# Tracing mutations at an antibody interface with a bacterial multi-ubiquitin protein

The target was a bacterial multi-ubiquitin domain-containing protein.

Target sequence (residues cited without a prefix): MNDHKITILINQTPYHFEQDTLSPQNFRDAVHAPGEYEVWQILKSPDPEGQLPKDDLQVTSEVLIKSGQHYRVVPPGTFGGTDGV

Starting antibody Fv (heavy chain H: and light chain L:, each numbered sequentially): VH: QVQLQESGPGLVKPSETLSLTCTVSGGSVISDDYLWGWIRQPPGKGLEWIGSIYNGEITLYNPSLKSRVTISVDTSKNQFSLKMNSMTAADTAVYYCARAAYVKAESKKQLDSIYFDYWGQGTLVTVSS VL: QSALTQPPSVSGAPGQRVAISCTGSSANVELLFAVHWYQQLPRTAPKLLIYGSNKRPSGVPDRFSGSQSGTSASLVITGLQPEDEADYFCQSFDLSLDAKVFGTGTKVTVL

Every structure and binding outcome described here came from computation rather than from experiment.

## Design 1: H:Y61A and L:L97A

With H:Y61A and L:L97A, the antibody ranked about level with the starting sequence, which remained the template, the best design so far and the basis for the next. H:Y61, in CDR-H2, had hydrogen-bonded to Q12 through its backbone, while L:L97, in CDR-L3, had only grazed E49 and G50. Neither alanine held a contact, and H:I58 gained one with G68. Both large side chains appeared dispensable here.

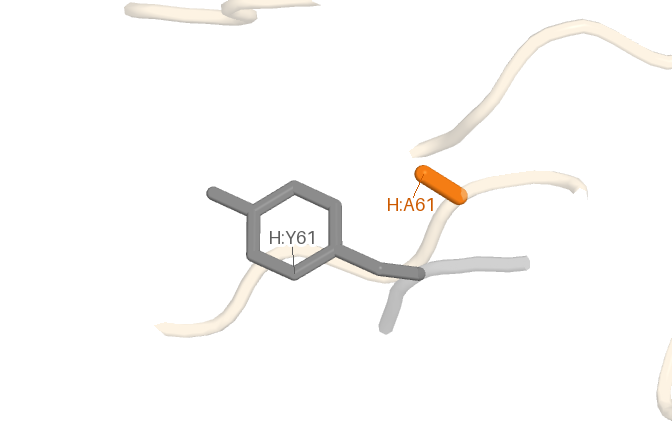
H:Y61A is shown with the old side chain gray and the new one orange; target residues, blue in close-ups, are too distant to be drawn here. Here and below, any dashes link polar atoms that lie close in one sampled model; the text goes by what most predictions agree on, which may be fewer bonds.

## Design 2: L:F33S and L:D98L

The pair L:F33S and L:D98L was predicted to destabilize the complex. Serine in CDR-L1 lost the phenylalanine's contact with N11. Leucine in CDR-L3 kept the backbone bond to Q12 and still touched R72, but could not reproduce the aspartate's salt bridge to R72 or its hydrogen bond to H70. Either the lost charge or the lost ring could have been responsible.

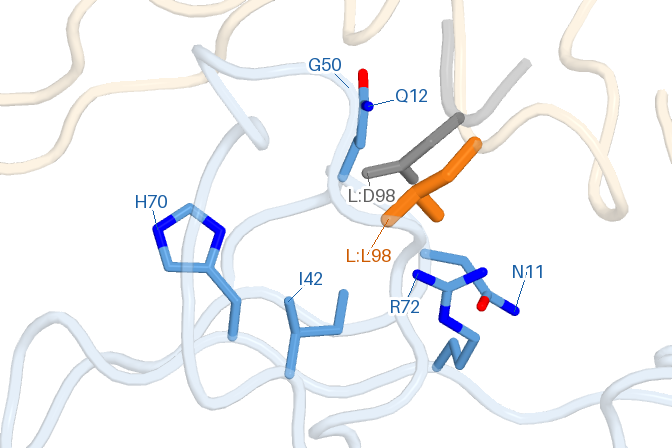
L:D98L is shown with target residues including Q12, H70 and R72.

## Design 3: H:Y54P, H:L111F and H:D112R

Combining H:Y54P, H:L111F and H:D112R gave a design far inferior by the score. In the template, H:Y54 of CDR-H2 lay against T7, P14 and H16 and hydrogen-bonded to H16. In CDR-H3, H:L111 nestled against V31, A33 and Y37, and H:D112 hydrogen-bonded to Y15 and H32. The variant could not be placed reliably on the target, so the damage could not be traced to particular contacts.

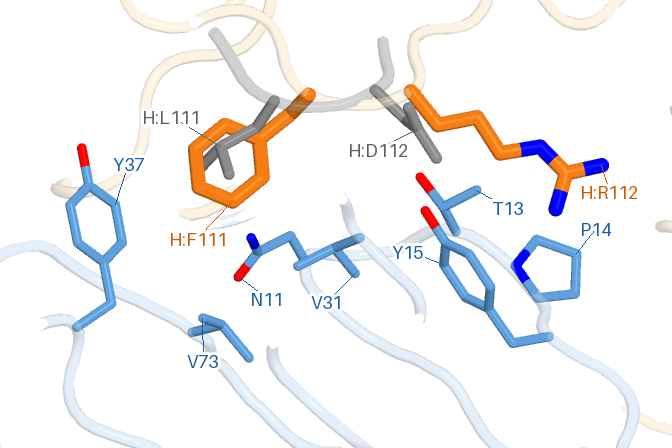
H:L111F and H:D112R are shown with target residues including T13, Y15, V31 and Y37.

## Design 4: H:D32W and H:D112N

H:D32W with H:D112N ranked better, and this design became the template. In CDR-H1, a salt bridge to K5 gave way to tryptophan packing against H16. The asparagine only brushed T13 and Y15, without the aspartate's hydrogen bonds. As the pose shifted, L:D98 and L:K100 made new hydrogen bonds to Q12, while the backbone bonds from H:Y61 to Q12 and from L:L95 to R72 disappeared. The gain may have come from this resettling as much as from either side chain.

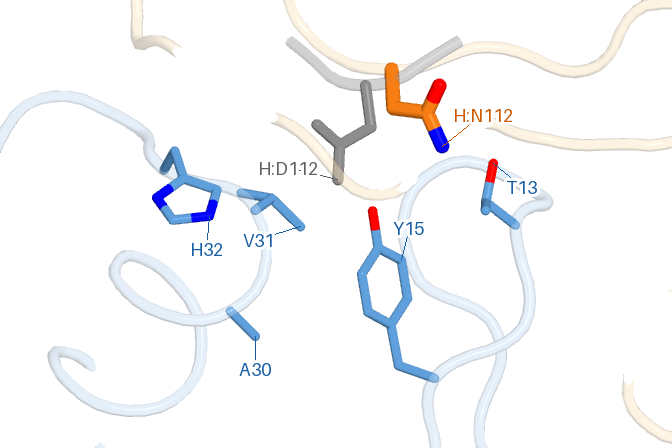
H:D112N is shown with T13, Y15, A30, V31 and H32 of the target.

## Design 5: H:S113P, H:I114F and L:D98Y

The mutations H:S113P, H:I114F and L:D98Y were computed to be strongly unfavorable. In CDR-H3, proline lost a faint contact with T13, while phenylalanine reached P14 as well as T13. L:Y98 spread across N11, Q12, I42, P46 and R72 and hydrogen-bonded to H70, but gave up the salt bridge. Broader packing apparently could not offset the missing charge, or perhaps a loop constrained by proline.

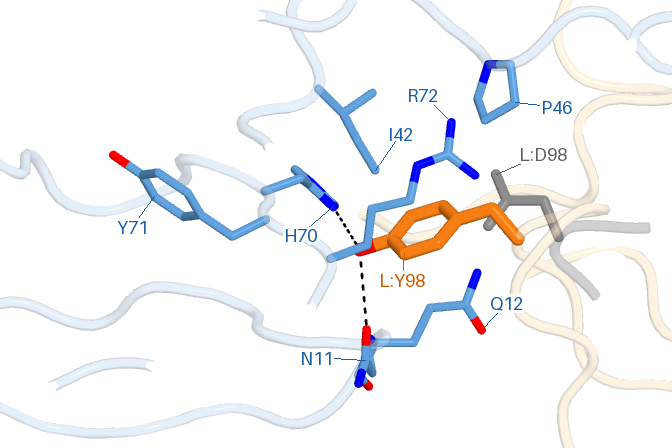
L:D98Y is shown with target residues including Q12, I42, P46, H70 and R72.

## Design 6: H:N112D and L:A99E

Reverting through H:N112D while adding L:A99E was expected to hurt. The aspartate recovered its hydrogen bond to Y15, but H:Y102 left P14 and L:D98 lost a hydrogen bond to Q12. The glutamate in CDR-L3 found no partner where alanine had skimmed Q12. Restoring a local bond may thus have cost contacts elsewhere, although the unpaired charge could also have mattered.

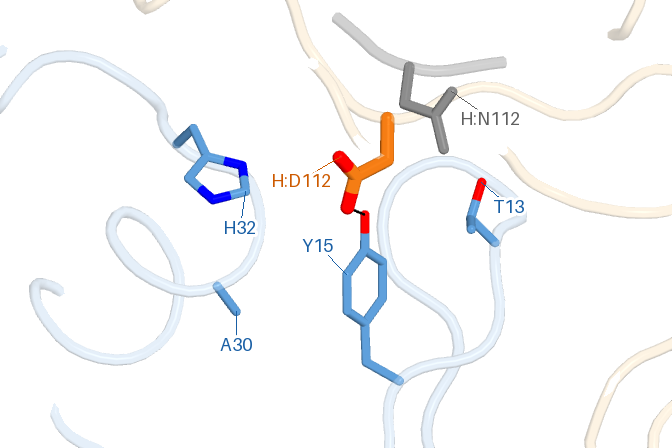
H:N112D is shown with T13, Y15, A30 and H32 of the target.

## Design 7: H:A105H and L:L32F

H:A105H and L:L32F left the ranking essentially unchanged and were not kept. Histidine in CDR-H3 lost the alanine's marginal contact with H32, while neighboring H:E106 engaged Y15 and H32. In CDR-L1, phenylalanine rested on P75 as leucine had, suggesting that either hydrophobic side chain could serve there.

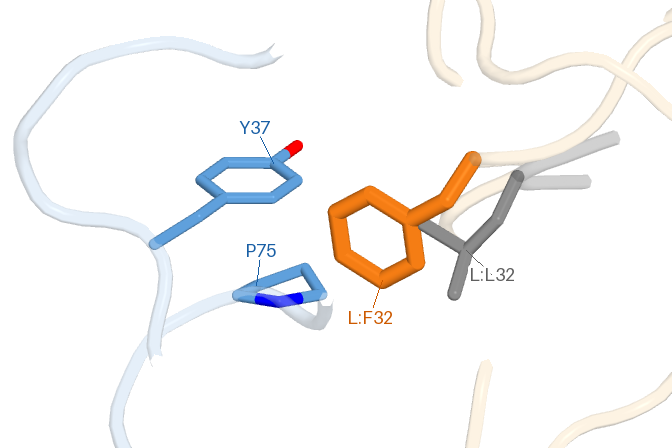
L:L32F is shown with Y37 and P75 of the target.

## Design 8: H:L60P and L:K100R

Together, H:L60P and L:K100R were predicted to stabilize the complex, and both entered the template. Proline in CDR-H2 preserved the leucine's contacts with L9 and Q12. In CDR-L3, lysine had hydrogen-bonded to Q12, whereas arginine bridged the Q12 backbone and T13, a role suited to its broad guanidinium group.

The pose moved again. Framework residue H:W49 met Q12, H:Y61 regained its backbone bond to Q12, and the H:Q110 backbone bonded to H32, although L:F33 left N11 and L:D98 lost a bond to Q12. A better fit around Q12 and T13 was a plausible cause, but neither mutation was tested alone.

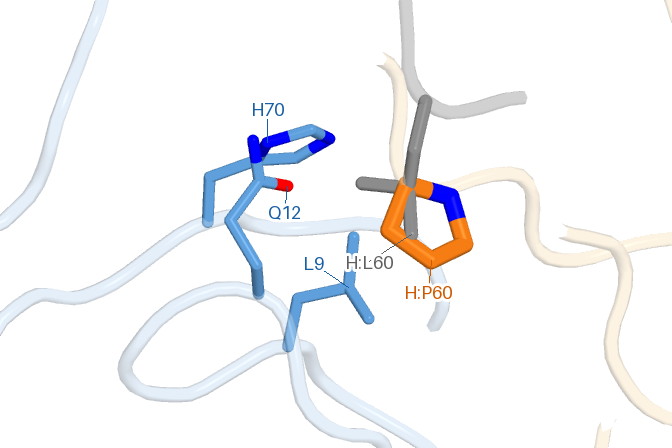
H:L60P is shown with L9, Q12 and H70 of the target.

## Design 9: H:Y61H and L:N28D

The design carrying H:Y61H and L:N28D ranked worse than the template. Histidine retained the backbone hydrogen bond to Q12, and position L:28 in CDR-L1 had no lasting contact with the target before or after. The contacts did not explain the decline.

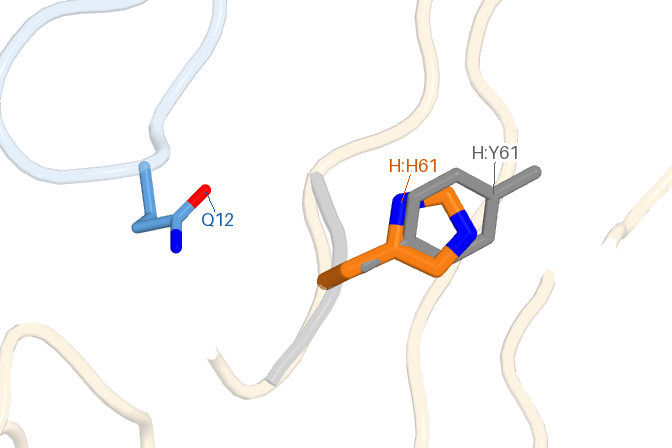
H:Y61H is shown with Q12 of the target.

## Design 10: H:W32Y and H:P60T

H:W32Y and H:P60T were predicted to destabilize the complex greatly. In this template the tryptophan touched K5 and H16; tyrosine kept only H16, adding a backbone bond to it. Threonine still met L9 and Q12, yet H:W49 lost Q12 and H:Q110 lost its bond to H32. New contacts elsewhere with H32 and N11 did not compensate. Proline's rigid ring may have helped position the surrounding residues.

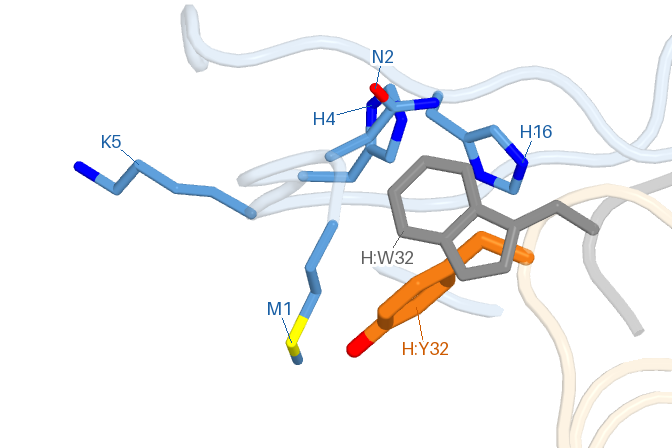
H:W32Y is shown with target residues including H4, K5 and H16.

## Design 11: H:W32D, H:S107T and L:L31E

The set H:W32D, H:S107T and L:L31E was computed to be roughly neutral, so the template stood. Aspartate exchanged the tryptophan's packing for the original K5 salt bridge. Threonine in CDR-H3 lost a glancing contact with H32, and position L:31 in CDR-L1 remained unengaged. The L:S96 backbone gained a bond to R72, while H:L111 left Y37 and H:N112 left V31. These gains and losses seemed to cancel.

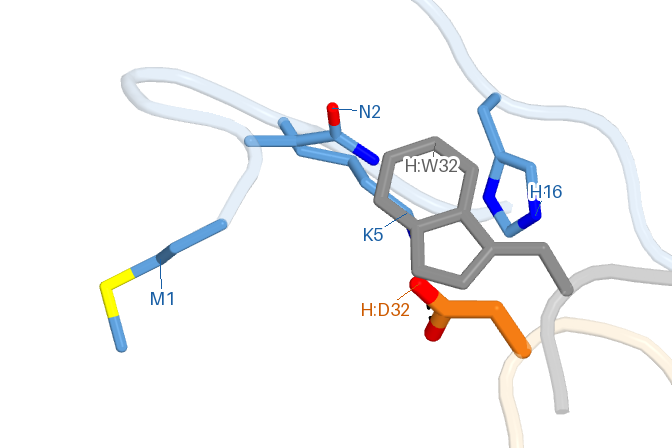
H:W32D is shown with M1, N2, K5 and H16 of the target.

## Design 12: H:N112R, H:I114M and L:L97V

With H:N112R, H:I114M and L:L97V, the antibody was inferior by the score. The template's H:N112 hydrogen-bonded to the A30 backbone and shared a main-chain bond with V31. Arginine kept only the latter bond and lay along Y15 and H32, while H:A105 and H:Q110 lost hold of H32. Methionine preserved the T13 contact and valine stayed clear of the target, making the long arginine the likeliest cause.

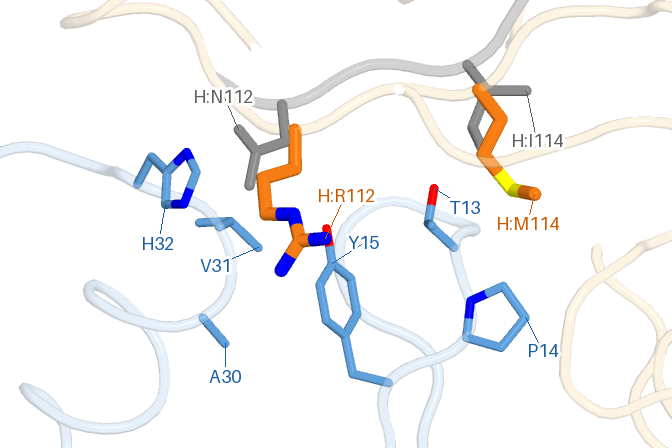
H:N112R and H:I114M are shown with target residues including T13, Y15, V31 and H32.

## Design 13: H:Y54L, L:S96R and L:L97Y

Introducing H:Y54L, L:S96R and L:L97Y produced a near tie, and none was carried forward. Leucine held P14 but lost the tyrosine's contacts with T7 and H16. In CDR-L3, L:R96 made a backbone bond to R72, which serine had merely approached, and L:Y97 found no partner. H:W32 reached H4 and T7, and L:L95 met N11, possibly making up for the smaller side chain at H:54.

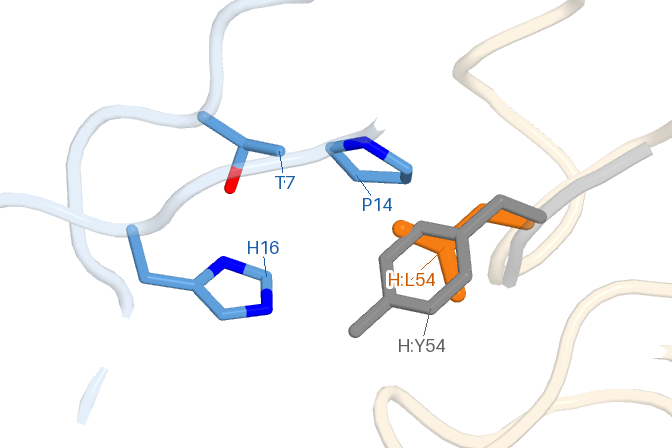
H:Y54L is shown with T7, P14 and H16 of the target.

## Design 14: H:Y54R, H:P60L and L:F93M

The combination of H:Y54R, H:P60L and L:F93M ranked far worse. It removed the tyrosine covering T7, P14 and H16, the proline beside L9 and Q12, and the CDR-L3 phenylalanine against N11 and Q12. No trustworthy pose emerged, so the new contacts were unknown. Replacing rigid rings with flexible chains may have left the binding surface poorly organized.

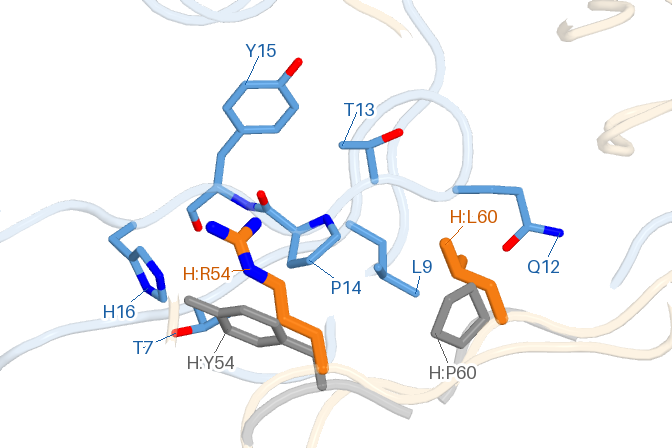
H:Y54R and H:P60L, laid onto the template's pose, are shown with target residues including T7, L9, Q12, P14 and H16.

## Design 15: H:Y54I and H:N112F

H:Y54I and H:N112F were expected to hurt severely. Isoleucine touched only P14, and phenylalanine traded the asparagine's bonds to A30 and V31 for packing against T13 and Y15. Contacts elsewhere with Y37, V74 and P75 vanished. Because a similar loss at H:54 had been tolerated in design 13, the bulky H:F112 was the stronger suspect, though isoleucine need not behave like leucine.

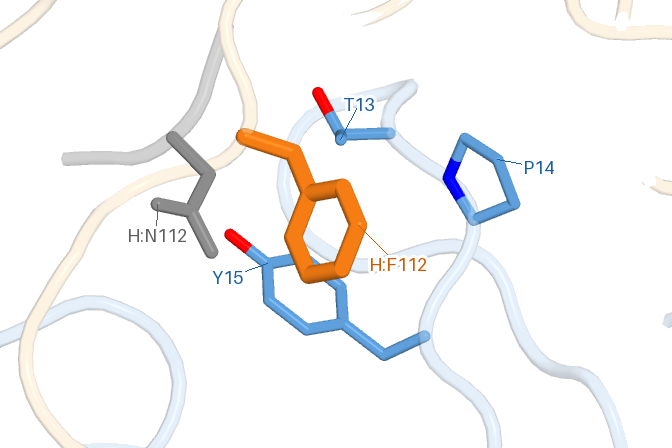
H:N112F is shown with T13, P14 and Y15 of the target, with the old binder laid onto the new pose.

## Design 16: H:Y102A and L:D98V

Pairing H:Y102A with L:D98V was computed to be highly unfavorable. The CDR-H3 tyrosine had covered T13 and P14 and hydrogen-bonded to the P14 backbone, and alanine did neither. Valine kept the backbone bond to Q12 and the packing at L:98, but not the R72 salt bridge. H:W49 also lost Q12. Both mutations probably contributed.

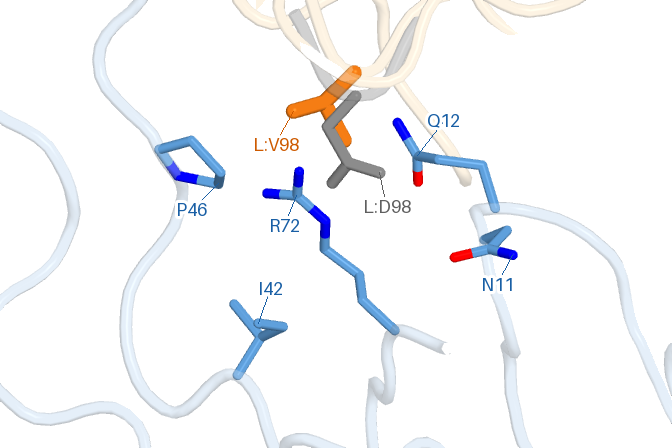
L:D98V is shown with N11, Q12, I42, P46 and R72 of the target.

## Design 17: H:W32D, H:L111M and L:L31E

The design with H:W32D, H:L111M and L:L31E was superior by the score and became the template. Neither acidic residue held a contact, so the tryptophan's packing against K5 and H16 went unreplaced. Methionine touched V31 but not A33 or Y37. H:N112 exchanged its bonds to A30 and V31 for contact with Y15, and L:R100 settled against Q12.

Design 11 had carried the same acidic mutations without benefit, which pointed toward H:L111M, although that design also included H:S107T. The contacts alone did not account for the gain.

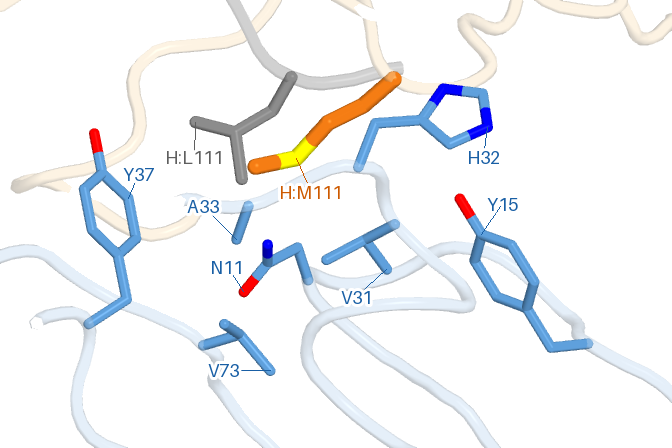
H:L111M is shown with target residues including Y15, V31, A33 and Y37.

## The final design

Design 17 was the best overall and ranked far better than the starting antibody. It carried H:L60P, H:L111M, H:D112N, L:L31E and L:K100R, with H:32 back to its original aspartate.

Final sequence: VH: QVQLQESGPGLVKPSETLSLTCTVSGGSVISDDYLWGWIRQPPGKGLEWIGSIYNGEITPYNPSLKSRVTISVDTSKNQFSLKMNSMTAADTAVYYCARAAYVKAESKKQMNSIYFDYWGQGTLVTVSS VL: QSALTQPPSVSGAPGQRVAISCTGSSANVEELFAVHWYQQLPRTAPKLLIYGSNKRPSGVPDRFSGSQSGTSASLVITGLQPEDEADYFCQSFDLSLDARVFGTGTKVTVL

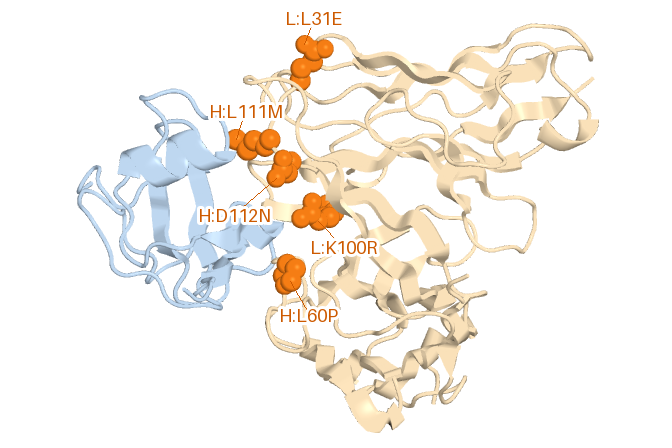
The whole final complex is shown with the target pale blue, the binder pale orange and the side chains that differ from the start as orange spheres.

## What the target wanted from a binder

The predictions favored a binder that enclosed the target segment from N11 to H16. In the confidently modelled final interface, H:W49, H:P60, the H:Y61 backbone, L:F93, L:D98 and L:R100 surrounded Q12. Beside them, H:L35, H:Y54, H:Y102 and H:I114 supplied aromatic or aliphatic surfaces for T13 and P14.

The preferred side chains were an aspartate at L:98 to pair with R72, an arginine at L:100 to bridge Q12 and T13, and a proline at H:60 beside L9. In CDR-H3, the predictions favored a flexible hydrophobic residue at H:111 against V31 and a small, neutral, polar one at H:112. Positions H:32, L:32 and L:97 appeared more permissive.

The predictions argued against replacing L:D98 with leucine, valine or tyrosine, placing charge or bulk at H:112, and trimming H:Y102. Among the replacements for H:Y54, only leucine appeared in a design that held its rank. Since mutations always came in groups, each of these preferences remained an inference.